# Reshaping a minibinder interface on the FliG C-terminal domain

A helical tyrosine of the target stood out at this site, lying against aromatic and aliphatic side chains of the starting binder, with acidic residues a turn away. The target was the flagellar motor switch protein FliG C-terminal domain-containing protein from Thiomicrospira, and the binder was a 68-residue minibinder that met it with a strand and two helices. All structures and effects on binding described here are a prediction model's presumably reasonable guesses, and none was measured.

Target sequence: MKVGMQKVNDNEWLIQMGNAIVRLDRFTTHLLRISLKYGAQTSANKSHALLRSYLGMTRKLDSLAPNDWSKLLDHVDRQDLRIWLCLVEDSKLKNRALDKLGHAAEAQMREDMANIRLPDENAQKEAIFRFIKRIYELEDEGEIEFFYEKSAYL

Starting design: QNFEYIDFDPKNKDDVRIAIFLLYIAKRGLRFKLRAAREAGSPLAAVYKAQLAEVRRMIKEAVDIDNQ

Modelled complex:
Amino acid sequence: MKVGMQKVNDNEWLIQMGNAIVRLDRFTTHLLRISLKYGAQTSANKSHALLRSYLGMTRKLDSLAPNDWSKLLDHVDRQDLRIWLCLVEDSKLKNRALDKLGHAAEAQMREDMANIRLPDENAQKEAIFRFIKRIYELEDEGEIEFFYEKSAYL
Amino acid sequence: QNFEYIDFDPKNKDDVRIAIFLLYIAKRGLRFKLRAAREAGSPLAAVYKAQLAEVRRMIKEAVDIDNQ
Repeated sequence: MKVGMQKVNDNEWLIQMGNAIVRLDRFTTHLLRISLKYGAQTSANKSHALLRSYLGMTRKLDSLAPNDWSKLLDHVDRQDLRIWLCLVEDSKLKNRALDKLGHAAEAQMREDMANIRLPDENAQKEAIFRFIKRIYELEDEGEIEFFYEKSAYL
Repeated sequence: QNFEYIDFDPKNKDDVRIAIFLLYIAKRGLRFKLRAAREAGSPLAAVYKAQLAEVRRMIKEAVDIDNQ
């Protein structure tokens, strides 16, 4: 598949896919920069960089409508969610997601996170890919909504 | 000024997955453009509708490849 790319500034690119031209946010732009540099990288280095970029894309959830958190959490794979919660570095985002589980489920998830043995980085990448794909699917189906006007992650 | 073009390899799993994310982002952008064009009565609504249909088709193809 052929993708046209045009740099507008350091944090903003235009992408052409078929006849569609759209603007990328800073996290997706970063993902593309890593992918475009992959020619000299080992497979392990590229996979780690992609995992980091995928995790960056989940910052989109900062803009998730507050009332849609329970729907997201009910419709994602529970093991993928647990992996994401272990890997997310933003404590505000992590705690917001945990709070939205409800008191008993939050306590259980915190216990599970403390006792989890994370799978290898390839399996982590697979889990985060599925998690992000599920977010996009739910948005596309109209089940969840994001506030775009003030989001840094448009 | 001009777009630089990159071919994503459909045999490369990571390329396909990056393309899926780009296509969903494109779909979201086109949905907003289409809505705004319809509300404004703009003739661009027909263009965005056609582009949206193209992106939907590309998502289906990329998801099918990823599932193989």

Each mutant was made from the running best and compared with it, beginning with the starting design.

## The first helix and the target's helical face

The edit K27I left predicted binding about the same. Binder K27, on the first helix, had formed a salt bridge with target D140, and isoleucine still touched that residue but could not pair with its charge. Binder R56 took up a salt bridge with target D140, which may have offset the loss. The edit was not kept.

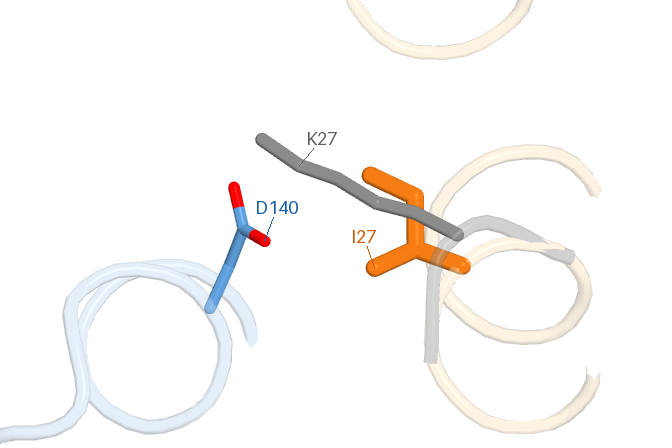
The K27I edit beside target D140, with the old side chain in gray, the new one in orange and target residues in blue. These views use one predicted model apiece and draw its polar contacts as dashes; only those that persist from model to model count as bonds in the text.

The mutant R17L/L30R was expected to be a far weaker binder. Binder R17 had paired with target E126 and rested on target F129, while binder L30 had lain against target A20. The mutant could not be placed reliably on the target, so there were no new contacts to interpret. Either removing a polar group or putting a long, charged side chain on a small nonpolar patch could have been responsible. The starting design stayed.

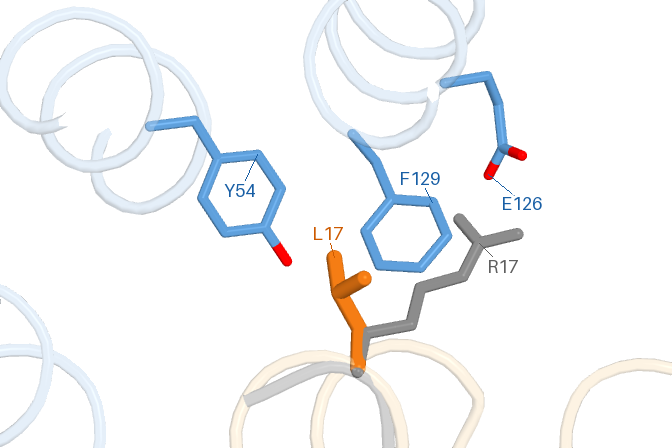
R17L laid onto the earlier design's pose, with target Y54, E126 and F129.

R17H, made alone, came out ahead in the prediction and became the running best. Histidine gave up the salt bridge to target E126 but stayed against target F129, so that bridge was evidently dispensable. A compact, polar ring may suit this aromatic neighbor better than a flexible arginine does. Binder D15 also gained a salt bridge with target K46, although the same pair had appeared with K27I without any net benefit.

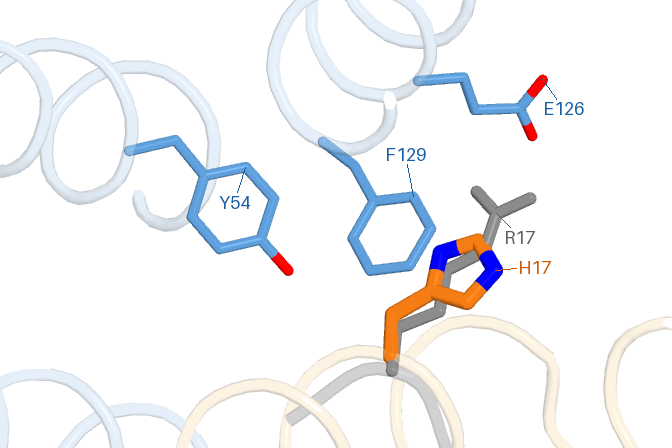
R17H among target Y54, E126 and F129.

Next, N12L/H17M was predicted to destabilize the complex greatly. Binder N12, in the loop before the first helix, had hydrogen bonded to the backbone of target A40, which leucine could only lean against. Methionine at binder position 17 kept target F129 and reached target Y54 and K125 as well, so a wider reach did not ensure a better result. The lost hydrogen bond or the lost ring may have been the cost, and neither edit was carried forward.

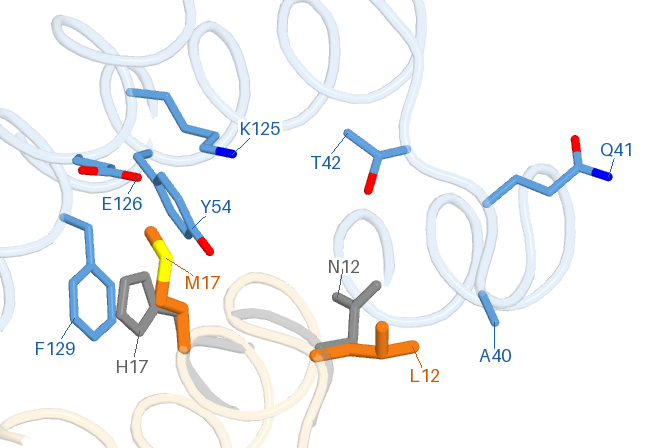
H17M and N12L, with target residues including A40, Y54, K125 and F129.

With F21Y, predicted binding was much weaker. Binder F21 had occupied a largely hydrophobic pocket lined by target L31, Y54, M57, F129, I132, K133 and Y136. Tyrosine hydrogen bonded to target S53, but of that lining it retained only Y54 and M57. A buried hydroxyl needs both room and a partner, and finding them probably drew the ring out of its seat. Phenylalanine was retained.

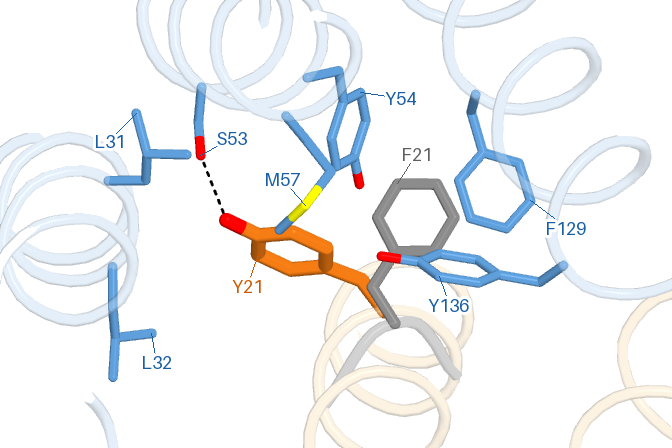
F21Y with target residues including L31, S53, Y54, M57, F129 and Y136.

The mutant K13G/Y24G fell far behind in the prediction and was set aside. Binder K13 had formed a salt bridge with target E126, and binder Y24 had lain against target Y136. No dependable arrangement of the complex emerged after the edits. Glycine removes a side chain and also tends to loosen a helix, so the damage could have come from lost contacts, a less stable first helix, or both.

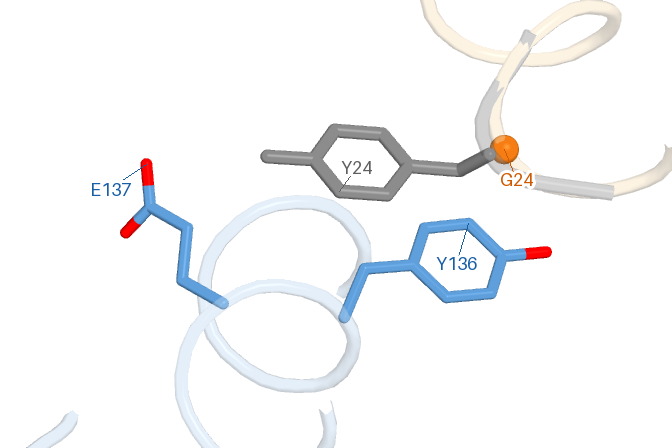
Y24G superimposed on the earlier design's pose, near target Y136 and E137.

## The strand and the patch around target T28

D7W/I25D was expected to enhance affinity, and both edits entered the running best. On the binder's strand, D7 had touched target K2, whereas tryptophan covered target M1 too. On the first helix, binder I25 had simply rested against target T28. The new aspartate hydrogen bonded to target T28 and Y153 and to the backbone of target D25, despite lying near that residue's negative charge. Satisfying these polar groups may have outweighed the repulsion, but the tryptophan's share of the gain could not be separated out.

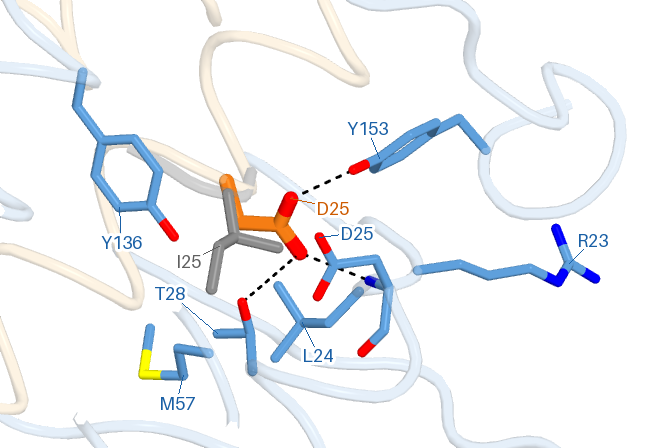
Binder edit I25D with target residues including L24, D25, T28 and Y153.

The pair D25L/K33R was expected to reduce affinity and was not adopted. Leucine at binder position 25 touched target T28 and Y136 but made none of the aspartate's hydrogen bonds. Binder K33 had only grazed the target, while arginine bonded to the backbone of target I21 and met target V22. Since position 33 gained contacts, the loss of polar bonding at position 25 seemed the likelier cause.

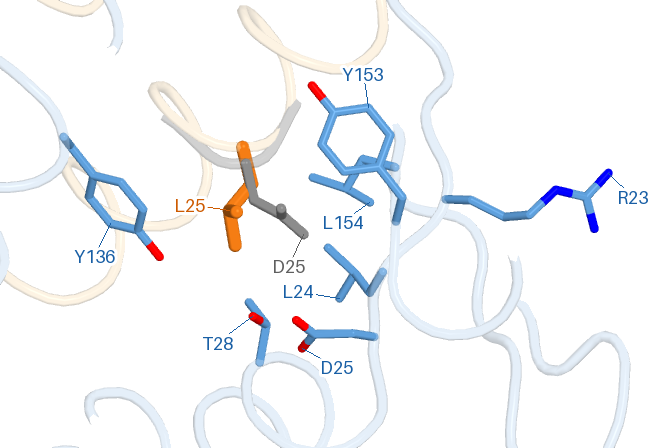
Binder edit D25L with target residues including D25, T28, Y136 and Y153.

D25E/K27A was predicted to stabilize the complex, making it the new running best. The longer glutamate at binder position 25 kept a hydrogen bond to target T28 and bonded to target Y136 in place of Y153, still near the like charge of target D25. Alanine at binder position 27 gave up the salt bridge to target D140 and scarcely reached it. Because losing that bridge had made little difference in K27I, the glutamate's reach was a plausible source of the gain, though it was never tested alone.

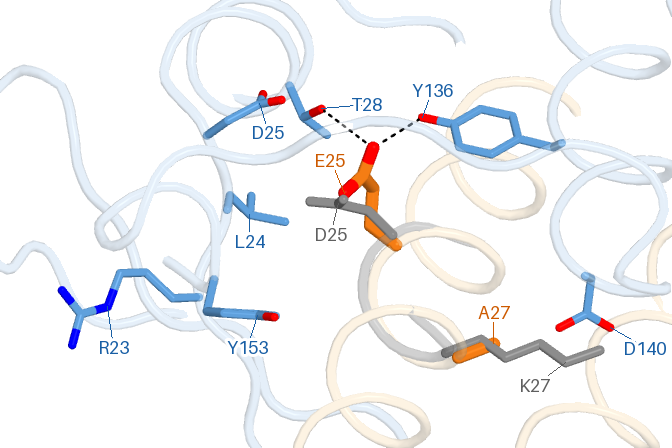
Binder edits D25E and K27A with target residues including D25, T28, Y136, D140 and Y153.

## The pocket between the target's helices

F21V came out about level in the prediction, and the running best was unchanged. Valine kept target L31, M57 and Y136 but lost the ring's contacts with target Y54, F129, I132 and K133. Neighboring binder I20 moved into contact with target F129, perhaps compensating in part. Set beside F21Y, this suggested that the pocket accepted a smaller nonpolar group more readily than an added hydroxyl.

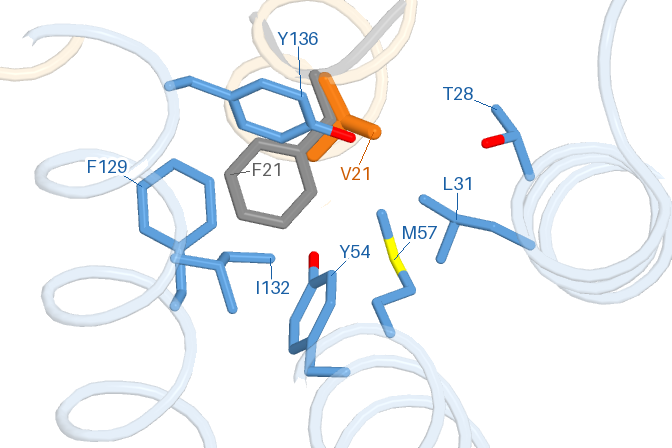
F21V with target residues including L31, Y54, M57, F129 and Y136.

The mutant F21M/D66K was expected to be a weaker binder and was dropped. Methionine preserved the phenylalanine's contacts except for target K133. On the second helix, binder D66 had hardly reached target F129, and lysine now lay against it. Binder F32 also lost touch with target Y153. These contacts did not readily explain the result, given that valine had surrendered more of the pocket at no evident cost. Methionine's flexibility or the charge reversal might have been responsible.

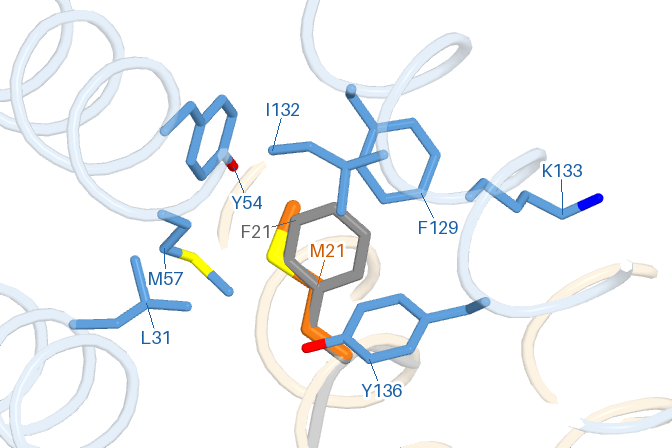
F21M among target L31, Y54, M57, F129, I132, K133 and Y136.

## The binder's N-terminus and the later turns of its first helix

E4Q/F32Y had essentially no effect on predicted affinity and was not kept. Binder position 4 bonded to target M5 from backbone to backbone, which glutamine did just as glutamate had. Binder F32 had touched target Y148 and Y153, and tyrosine held on to Y153 alone. The strand pairing apparently did not need an acidic side chain here.

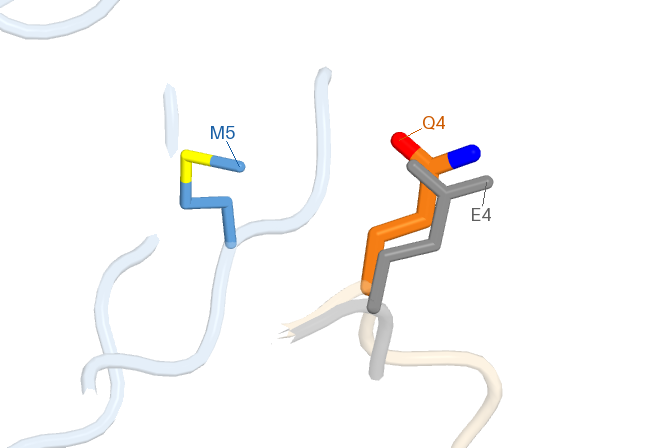
E4Q beside target M5.

After Q1P, predicted binding was neither stronger nor weaker, so the running best stood. Binder Q1 had only brushed target Q6, and proline made no consistent contact. A loose chain end probably had little to contribute or lose.

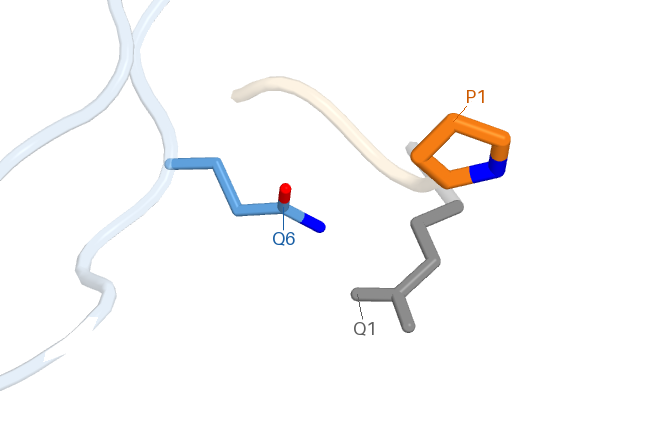
Q1P shown with target Q6.

E4M/Y24R was predicted to destabilize the complex severely, and both edits were discarded. Binder E4 had paired with target M5 through the backbone, and binder Y24 had spread across target Y136, E137 and D140. The mutant's position on the target was too uncertain to yield contacts. Arginine might seem a good match for those acidic residues, but it lacks tyrosine's broad aromatic face. Position 4 had tolerated glutamine and both mutants lacking binder Y24 fared badly, so suspicion fell on losing that ring, although neither mutant isolated it.

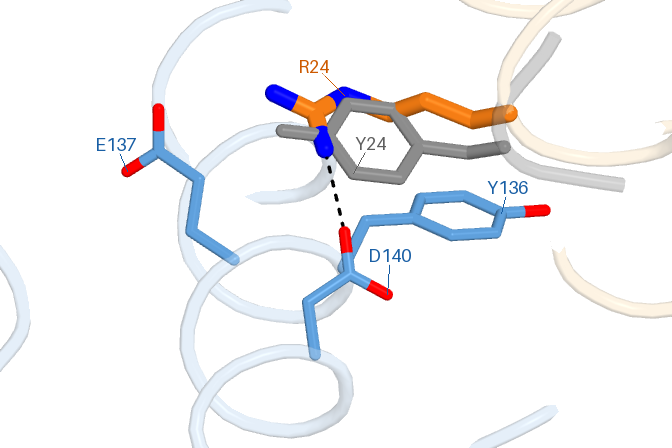
Y24R overlaid on the earlier design's pose, with target Y136, E137 and D140.

## The target's loops

F32W/Q51H was expected to bind about as well as the running best and did not replace it. Tryptophan at binder position 32 kept target Y153 but not Y148. On the second helix, binder Q51 had hydrogen bonded to the backbone of target N19 and touched target A20, whereas histidine merely rested on N19. Binder E54 gained a hydrogen bond to target N19, possibly making up the difference.

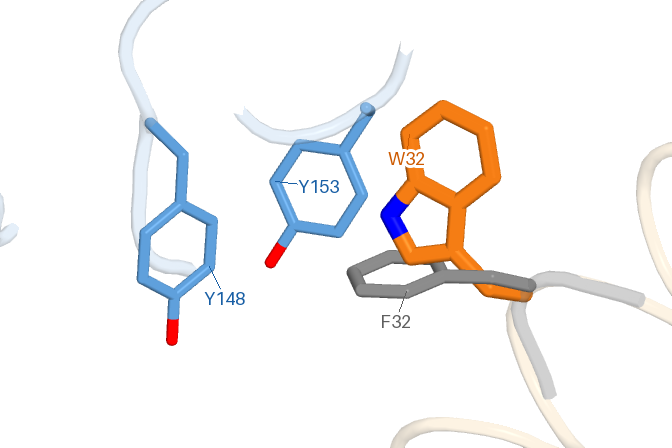
F32W near target Y148 and Y153.

F32W by itself also finished about even in the prediction and was not carried forward. The larger ring lay against target K150 and Y153, where phenylalanine had met target Y148 and Y153. This loop appeared to accept different aromatic side chains without rewarding extra size. The result also implied that Q51H had been close to neutral.

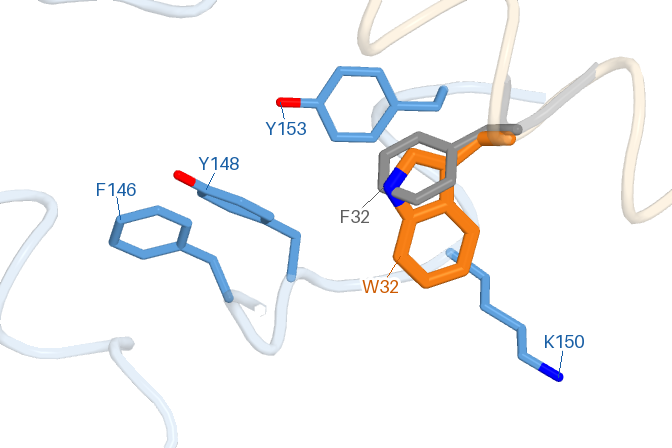
F32W with target F146, Y148, K150 and Y153.

## The interface as a whole

The best design overall came from the D25E/K27A mutant and differed from the start by D7W/R17H/I25E/K27A. It was expected to be a far stronger binder than the starting design, and its interface was predicted with confidence.

Final design: QNFEYIWFDPKNKDDVHIAIFLLYEAARGLRFKLRAAREAGSPLAAVYKAQLAEVRRMIKEAVDIDNQ

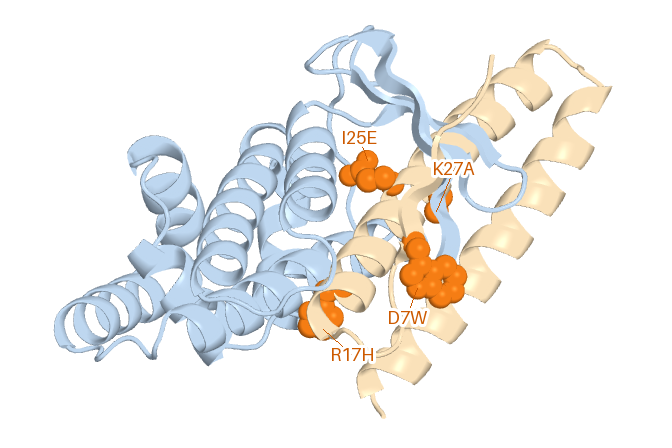
The whole final complex, with the target in pale blue, the binder in pale orange and the side chains that differ from the start as orange spheres.

The predictions favored a binder that paired its strand with the target's N-terminal strand and laid its first helix against the target's helices. Binder positions 4, 6 and 8 supplied the backbone hydrogen bonds, while tryptophan at 7, introduced alongside another edit, covered target M1 and K2. On the helix, the favored side chains were histidine at 17 against target F129, nonpolar phenylalanine or valine at 21 in the pocket, and tyrosine at 24 against target Y136. Position 25 appeared to want an acidic hydrogen bond acceptor for target T28, with glutamate also reaching target Y136.

Binder positions 1, 27 and 51 tolerated the substitutions tried, and position 32 accepted each aromatic ring. The predictions argued most directly against adding a hydroxyl to the ring at position 21. On the less certain evidence of paired edits, they also disfavored leucine or methionine at 17, leucine at 25, glycines in the first helix, and giving up the tyrosine at 24.